The site on thioredoxin peroxidase from Taphrinales posed a problem of mixed chemistry. Built largely from loops, it set nonpolar side chains among aspartates, serines and backbone groups, so a helical binder had to cover greasy surface without stranding polar atoms. All structures and statements about binding here came from computation, not experiment.

Target sequence: MSVEVGKPFPNTTFNYVSYVPESESLTSCGRPGPLDTAKEWSDKTVVLVGVPGAFTPTCQANHIPAFLAKMGDLKAKADVVAIVSANDPFVMSAWGKANGIKDEILMLCDPNLKWGKQTGYDLDLSSFGIGQRLTRFGMIIKNGTVVYAEKEPNPSAQPTVSSAENLLSKL

The starting design was an 80-residue minibinder: SRRVERVMDEALRVAKRVTGEEDKKKIEGALYVIYNVLESGSKRMARTLIRQMRNLLPQLLPENRSVLERLIDMVKRFFA

Folding the sequences together gives this model.
């Protein structure tokens, strides 16, 4: 099953830790639960960003800060803004907290890289001690249909097709 | 940096010759790590990366090995 503009989003169940105010501390842990994209995103405009991992150089230095800076503009045009990686949901939750994210951005895990492997959005860093990851990508889904989808040509370089500015311009 | 970007532009051009989806993902992964190591400026990280890339060579299809060899050479020259 592949991602194609004009076609249905290849639905999956992502995993994430829901934000609650009492779990805001960086060292506090919430409970992971599912996000069924077929149920949750069928009537929504969704900005979905894939990253190779939380706390990695490009992700932390260049990609997530631009989304924070444009958060208001993004949320005015999209119902959901989500970041997904192969990291487990506890790591993604901690990364969100470290960047001051509450519930404005869903910090999602692709469990066992199921979606990434099915769609070809995976990146193999296993020979370098990192494991298998998602590549860097930007995607817009409207009412369950993919309306924009691009992978970065080099996932460690400065974001271009997946940048907050570019995604905002496609909304 | 400009120097890192020039090396990565050449590395991306060289990597376009890779065939086969499995090898493409492995080479894409190498490019990811190469960028991070070049940006770090760390010779120690470069030595580790070169060893990891050499260990990757036998896992590639024979026709793709020269691509990874060229990537290794680019890293070595950057830190020479």
């Amino acid at each position: 099953m592949s991602v194609e503009v004009g076609k249905p989003f290849p639905n999956t169940t992502f995993n994430y830790v829901s934000y609650v105010p009492e779990s805001e501390s960086l060292t506090s842990c919430g409970r992971p639960g599912p996000l069924d994209t077929a149920k949750e995103w069928s009537d929504k405009t969704v900005v979905l960003v894939g990253v190779p991992g939380a706390f990695t150089p490009t992700c932390q230095a260049n990609h997530i800060p631009a989304f924070l800076a444009k958060m208001g503009d993004l949320k005015a045009k999209a119902d959901v803004v989500a970041i997904v990686s192969a990291n487990d949901p506890f790591v993604m939750s901690a990364w969100g907290k470290a960047n001051g994210i509450k519930d404005e951005i869903l910090m999602l895990c692709d469990p066992n890289l199921k979606w990434g492997k099915q769609t070809g959005y995976d990146l193999d860093l296993s020979s370098f001690g990192i494991g298998q990851r998602l590549t860097r990508f930007g995607m817009i889904i409207k009412n369950g249909t993919v309306v924009y989808a691009e992978k970065e040509p080099n996932p460690s370089a400065q974001p271009t097709v997946s940048s907050a500015e570019n995604l905002l311009s496609k909304l | 940096s400009r120097r890192v970007e020039r090396v990565m532009d050449e590395a991306l051009r060289v990597a376009k010759r890779v065939t086969g989806e499995e090898d493409k993902k492995k080479i894409e992964g190498a490019l990811y790590v190469i960028y991070n190591v070049l940006e770090s400026g760390s010779k120690r990280m470069a030595r580790t990366l070169i060893r990891q890339m050499r260990n990757l060579l036998p896992q590639l299809l024979p026709e793709n090995r020269s691509v990874l060899e060229r990537l290794i050479d680019m890293v070595k020259r950057f830190f020479a």

Its second helix lay across the target's Pro52, Leu125, Pro155 and Ser156, while binder Ala30, Val33, Leu49, Gln52 and Met53 gathered around target Phe128. Each mutant was built from, and compared with, the best design so far, called the incumbent.

For the mutant combining p.Met8Leu, p.Lys26Leu and p.Leu56Glu, predicted binding deteriorated sharply. The original binder residues had only grazed the target: Met8 at Asn154, Lys26 at Asp124, and Leu56 at Ser127 and Phe128. The mutant could not be placed reliably, so its contacts were unknown. Putting a charge near an aromatic ring or removing one near an aspartate might have been costly, but no change was isolated.

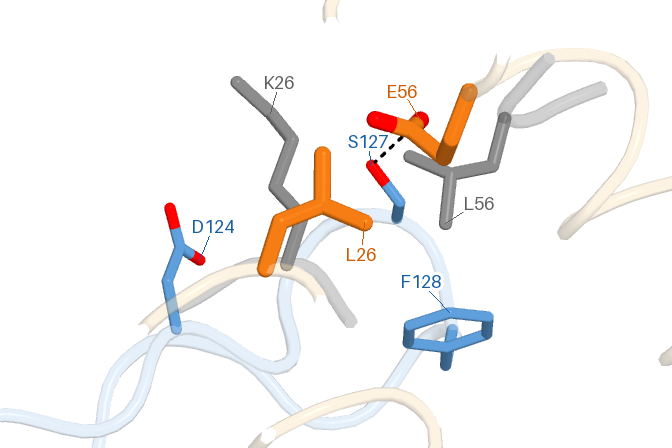
The p.Leu56Glu and p.Lys26Leu changes are shown with target Asp124, Ser127 and Phe128, with old side chains gray, new ones orange and target residues blue. These views use one predicted model apiece and draw its polar contacts as dashes; only those that persist from model to model count as bonds in the text.

Modelled binding after p.Gln52His was far weaker. Binder Gln52, in the third helix, had rested against target Phe128. Histidine kept that contact and added a hydrogen bond to the backbone of target Ser127, so the contacts did not explain the loss.

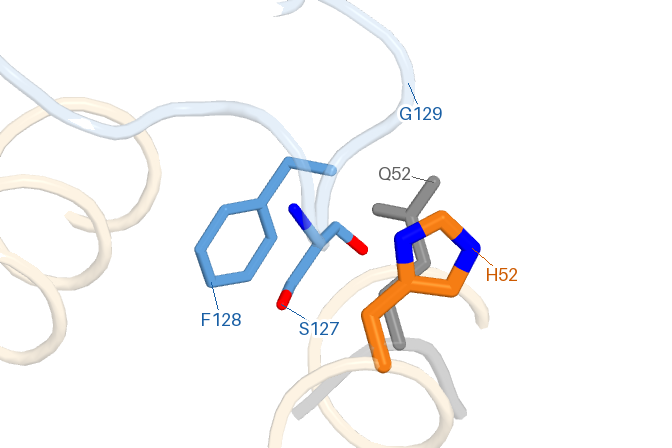
The p.Gln52His change is shown with target Ser127, Phe128 and Gly129.

Introduced into the incumbent, p.Gln52Leu and p.Met53Ile produced a large predicted loss in binding. Both original residues had touched target Phe128, and no dependable arrangement of the mutant complex emerged. Branched side chains may have fitted the ring less well than flexible ones, although the changes could not be separated.

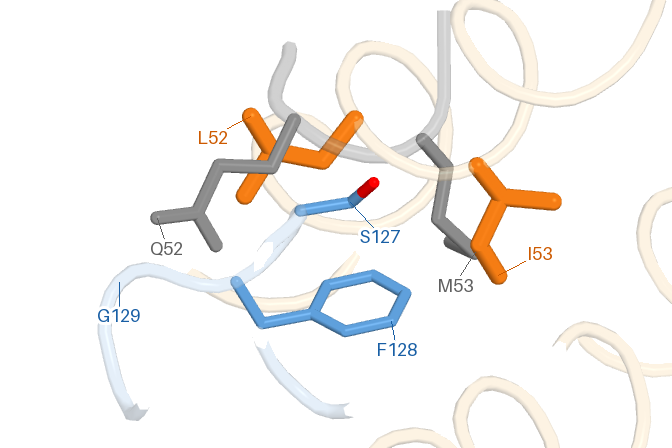
The p.Gln52Leu and p.Met53Ile changes are shown with target Ser127, Phe128 and Gly129.

As a result of p.Asn36Leu, computed affinity was gained. Binder Asn36, in the second helix, had scarcely reached target Pro57 and Ser156, whereas leucine settled against both. Binder Tyr32 also picked up target Leu123. A proline ring offers a hydrocarbon face and no hydrogen-bond donor, which probably suited leucine better than an amide. This mutant became the incumbent.

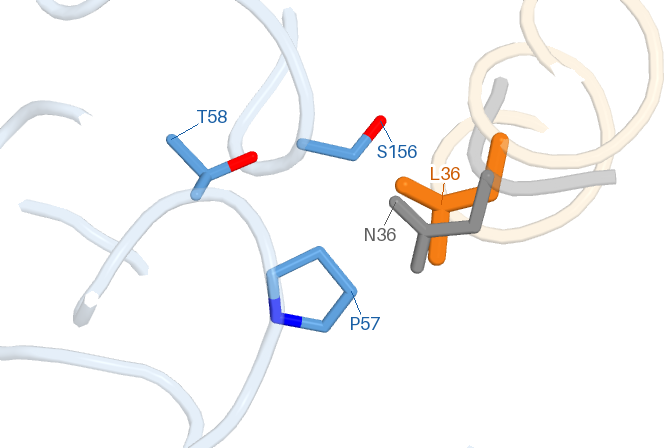
The p.Asn36Leu change is shown with target Pro57, Thr58 and Ser156.

Once p.Lys25Arg was made, the binder was expected to grip the target about as tightly as the incumbent did. Lysine had already formed a salt bridge with target Asp122. Arginine preserved it and showed hydrogen bonds to the backbone of target Gly120, Asp122 and Asp124, but lay close to the positive charge of target Lys151. Attraction and repulsion may have cancelled, and Lys25 was retained.

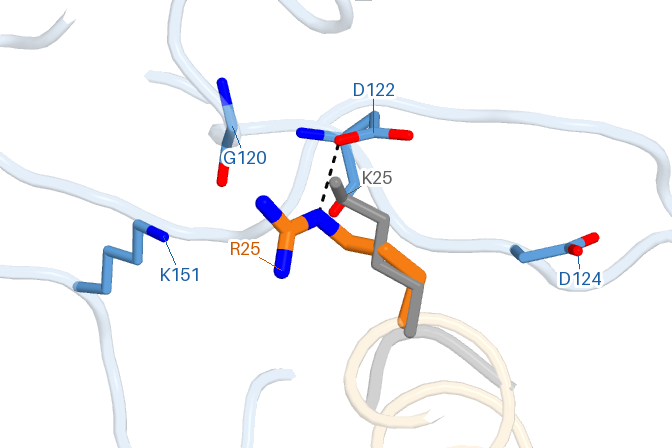
The p.Lys25Arg change is shown with target Gly120, Asp122, Asp124 and Lys151.

When p.Leu12Met and p.Gln59Lys were modelled together, they appeared to enhance binding. In the first helix, methionine lay against target Asn154 just as leucine had. Lys59 gave up glutamine's faint contact with target Ser127, and binder Lys25 drew near target Lys151. None of this accounted for the gain or singled out either change. Both were carried forward.

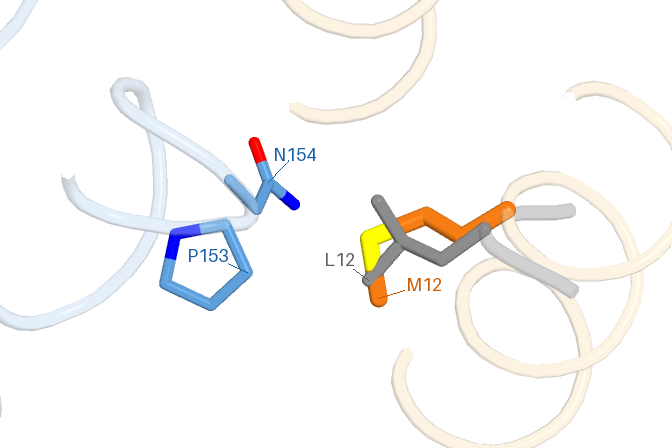
The p.Leu12Met change is shown with target Pro153 and Asn154.

For the p.Gln52Phe mutant, predicted binding deteriorated. Phenylalanine met target Phe128, as glutamine had, but pairing the rings brought no benefit. Together with the histidine and leucine mutants, this suggested that the position preferred a slender, flexible, polar side chain, though the contacts did not show why.

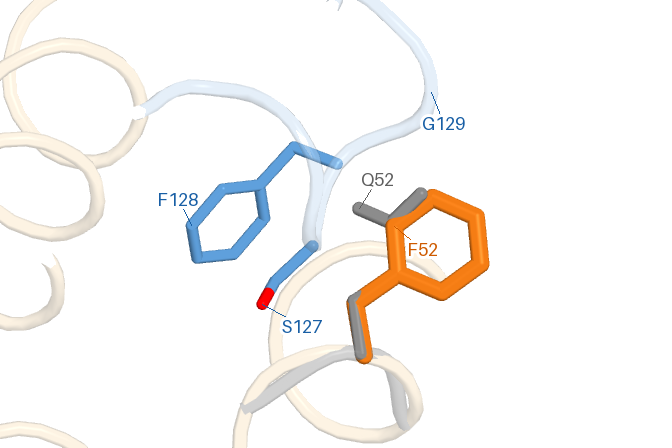
The p.Gln52Phe change is shown with target Ser127, Phe128 and Gly129.

Computed binding after p.Lys26Arg, p.Tyr32Phe and p.Leu36Glu declined. Arg26 remained peripheral, skimming target Asp124 and Phe128. Phe32 reproduced tyrosine's contacts, including the backbone hydrogen bond to target Ser156, which needed no ring hydroxyl. Glu36 kept target Pro57 but lost Ser156, and binder Lys25 lost a hydrogen bond to the backbone of target Gly120. A carboxylate beside proline was a plausible liability, consistent with the earlier gain from leucine, but it was not tested alone.

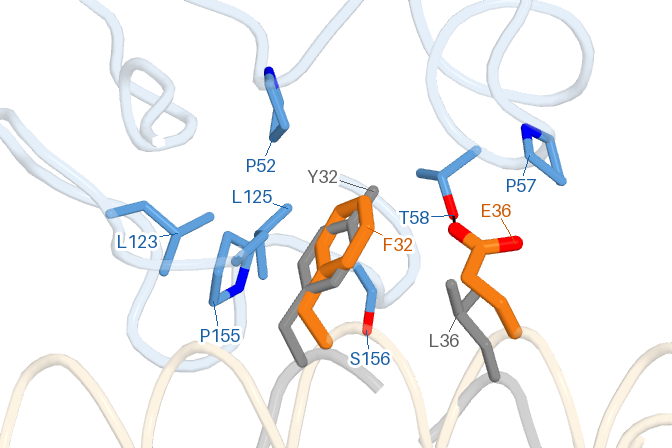
The p.Tyr32Phe and p.Leu36Glu changes are shown with target Pro52, Pro57, Leu123, Leu125, Pro155 and Ser156.

Introduced into the incumbent, p.Val33Met, p.Tyr35Asn and p.Glu69Arg produced a predicted gain in binding. Binder Val33 had touched only target Phe128, while the longer methionine extended to Ile130. Binder Tyr35 had leaned on target Ser156 and Ala157; asparagine instead hydrogen-bonded to both the side chain and backbone of Ser156. Position 69, in the fourth helix, made no lasting target contact in either form, and binder Met53 eased away from Phe128. Wider nonpolar coverage and better polar pairing could each have helped. All three changes entered the incumbent.

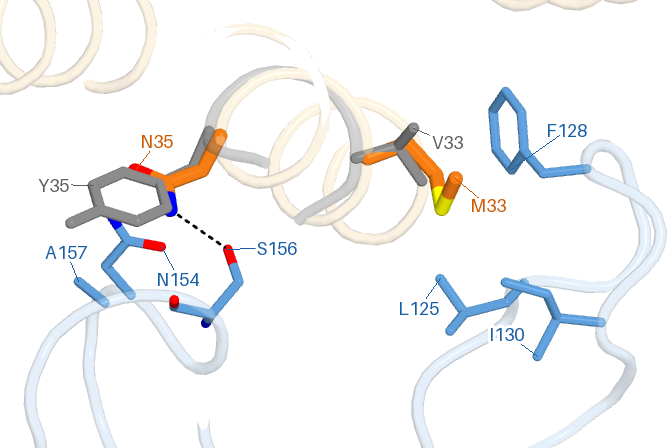
The p.Tyr35Asn and p.Val33Met changes are shown with target Phe128, Ile130, Ser156 and Ala157.

As a result of p.Met12Tyr, p.Met33Leu and p.Asn35His, modelled affinity fell steeply. Tyr12 added a hydrogen bond to target Asn154, and Leu33 reached target Leu125 as well as Phe128 and Ile130. His35 touched target Ala157 and still bonded to Ser156, though no longer to its backbone. Binder Tyr32 lost its own backbone bond to Ser156, and binder Lys25 lost those to the backbone of target Gly120 and Asp122. The new side chains may together have shifted the binder, trading established hydrogen bonds for local contacts.

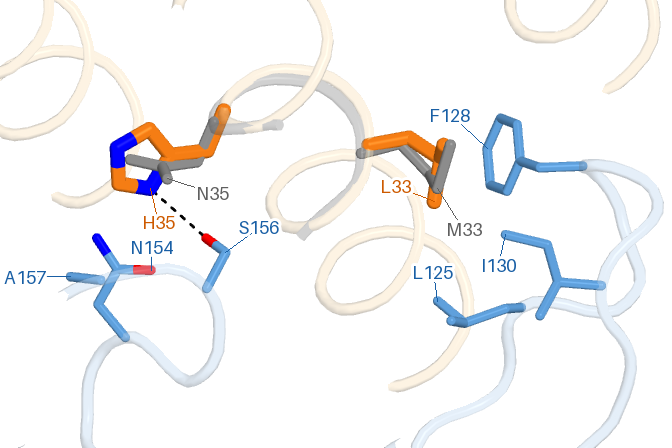
The p.Asn35His and p.Met33Leu changes are shown with target Leu125, Phe128, Ile130, Ser156 and Ala157.

Once p.Met33Ser was made, the binder was expected to hold the target far more loosely. Serine still met target Phe128 but fell short of Ile130. Binder Asn35 exchanged its bond to the Ser156 backbone for one to target Asn154, and binder Lys25 lost its bond to the Asp122 backbone. This isolated change supported a role for methionine, probably in covering nonpolar surface that a small hydroxyl side chain could not.

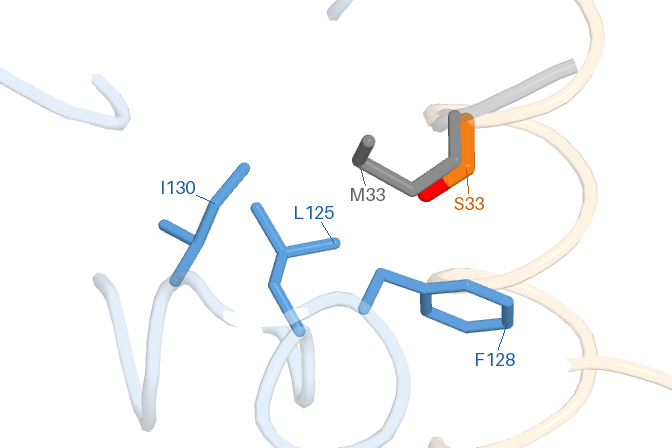
The p.Met33Ser change is shown with target Leu125, Phe128 and Ile130.

The next change modelled was p.Ala30Leu, and it appeared to impair binding severely. Both alanine and leucine contacted target Phe128, but in the mutant binder Lys25 lost its close fit against target Asp122 and its bond to the Gly120 backbone. The extra bulk may have levered the second helix out of position.

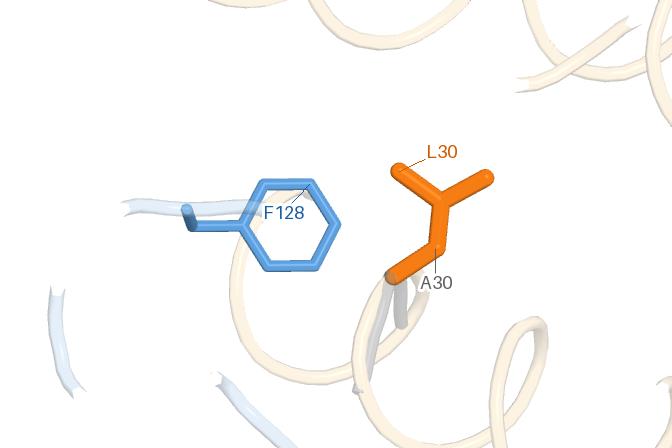
The p.Ala30Leu change is shown with target Phe128.

For the mutant combining p.Met33Val and p.Lys59Gln, predicted binding weakened. Both changes restored starting residues. Valine retained target Phe128 but relinquished Ile130, while Gln59 again brushed target Ser127. The result agreed with a benefit from methionine's reach, although the change at position 59 could also have contributed.

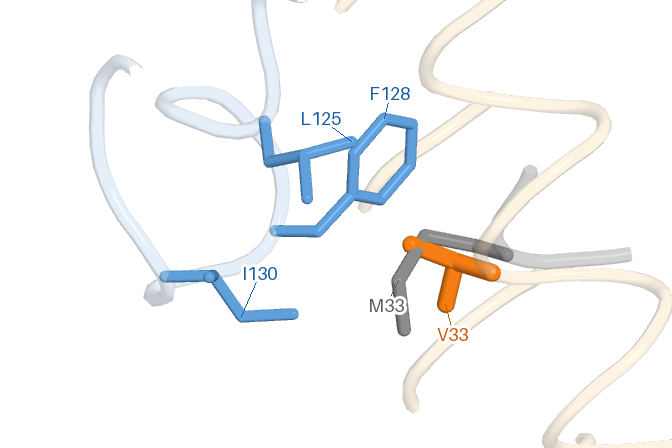
The p.Met33Val change is shown with target Leu125, Phe128 and Ile130.

Computed binding after p.Glu28Trp, p.Asn35Gly and p.Met53Leu remained comparable. Trp28, like the glutamate it replaced, stayed at the fringe near target Leu123. Gly35 forfeited the hydrogen bonds to target Ser156, while Leu53 pressed against Phe128 more closely than methionine had. Binder Lys25 and Lys26 gained contacts with target Asp124. Either these gains offset the losses or the Asn35 bonds mattered less than they seemed to. The incumbent stood.

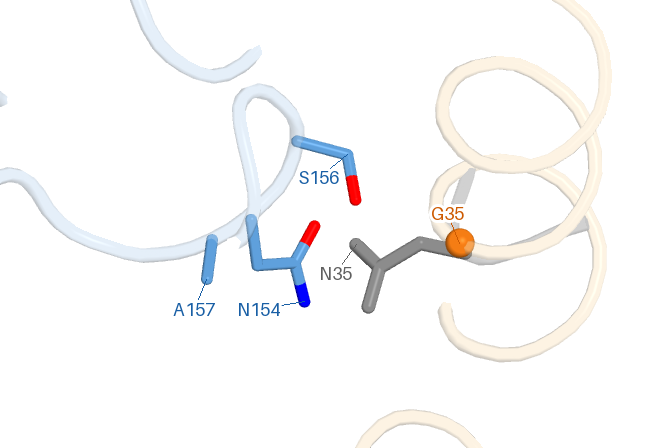
The p.Asn35Gly change is shown with target Asn154, Ser156 and Ala157.

Introduced into the incumbent, p.Gly29Ile produced a large predicted loss in binding. Binder Gly29 had lightly touched target Leu123, Asp124, Leu125 and Phe128, and the mutant yielded no trustworthy placement. Glycine probably allowed the helix to approach this stretch closely, leaving no room for a branched side chain.

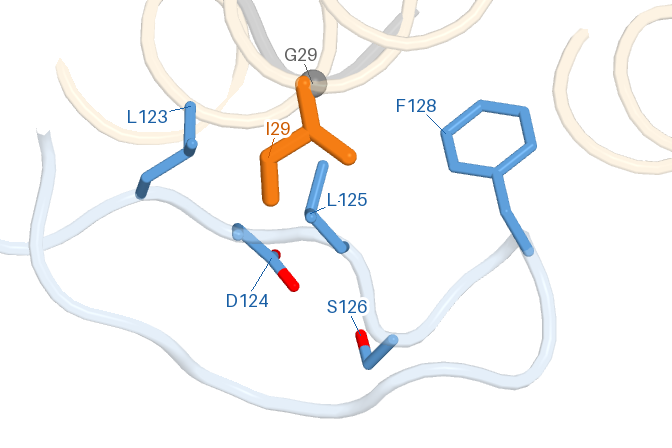
The p.Gly29Ile mutant is laid onto the earlier design's pose, with target Leu123, Asp124, Leu125 and Phe128.

The best design overall carried p.Leu12Met, p.Val33Met, p.Tyr35Asn, p.Asn36Leu, p.Gln59Lys and p.Glu69Arg. It was predicted to bind far better than the starting design, with a confidently modelled interface.

Final sequence: SRRVERVMDEAMRVAKRVTGEEDKKKIEGALYMINLVLESGSKRMARTLIRQMRNLLPKLLPENRSVLRRLIDMVKRFFA

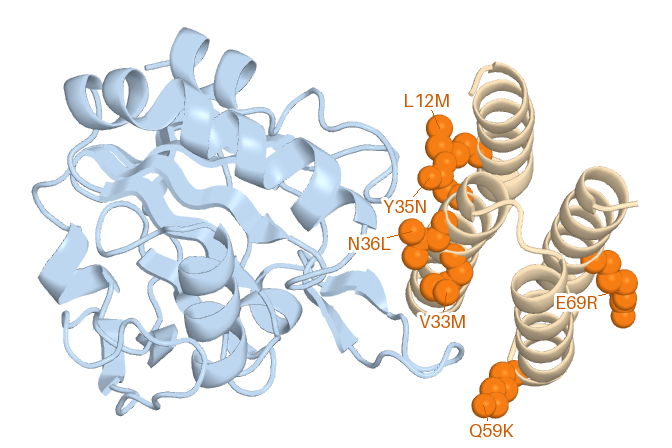
The whole final complex is shown with the target pale blue, the binder pale orange and side chains that differ from the start as orange spheres.

The predictions favored a binder whose second helix lay close to the target and carried most of the interface. That meant very small residues at binder positions 29 and 30, an aromatic ring at 32 among target Pro52, Leu123, Leu125 and Pro155, a long, flexible nonpolar side chain at 33 spanning Phe128 and Ile130, and leucine at 36 against Pro57. Binder Leu49 and Gln52 completed the cradle for Phe128, Met12 met Asn154, and either lysine or arginine at 25 paired with Asp122. Asparagine at 35 suited Ser156 but was not shown to be essential. The predictions disfavored bulk at 29 or 30, a short side chain at 33, rings at 52 and, less certainly, an acid at 36.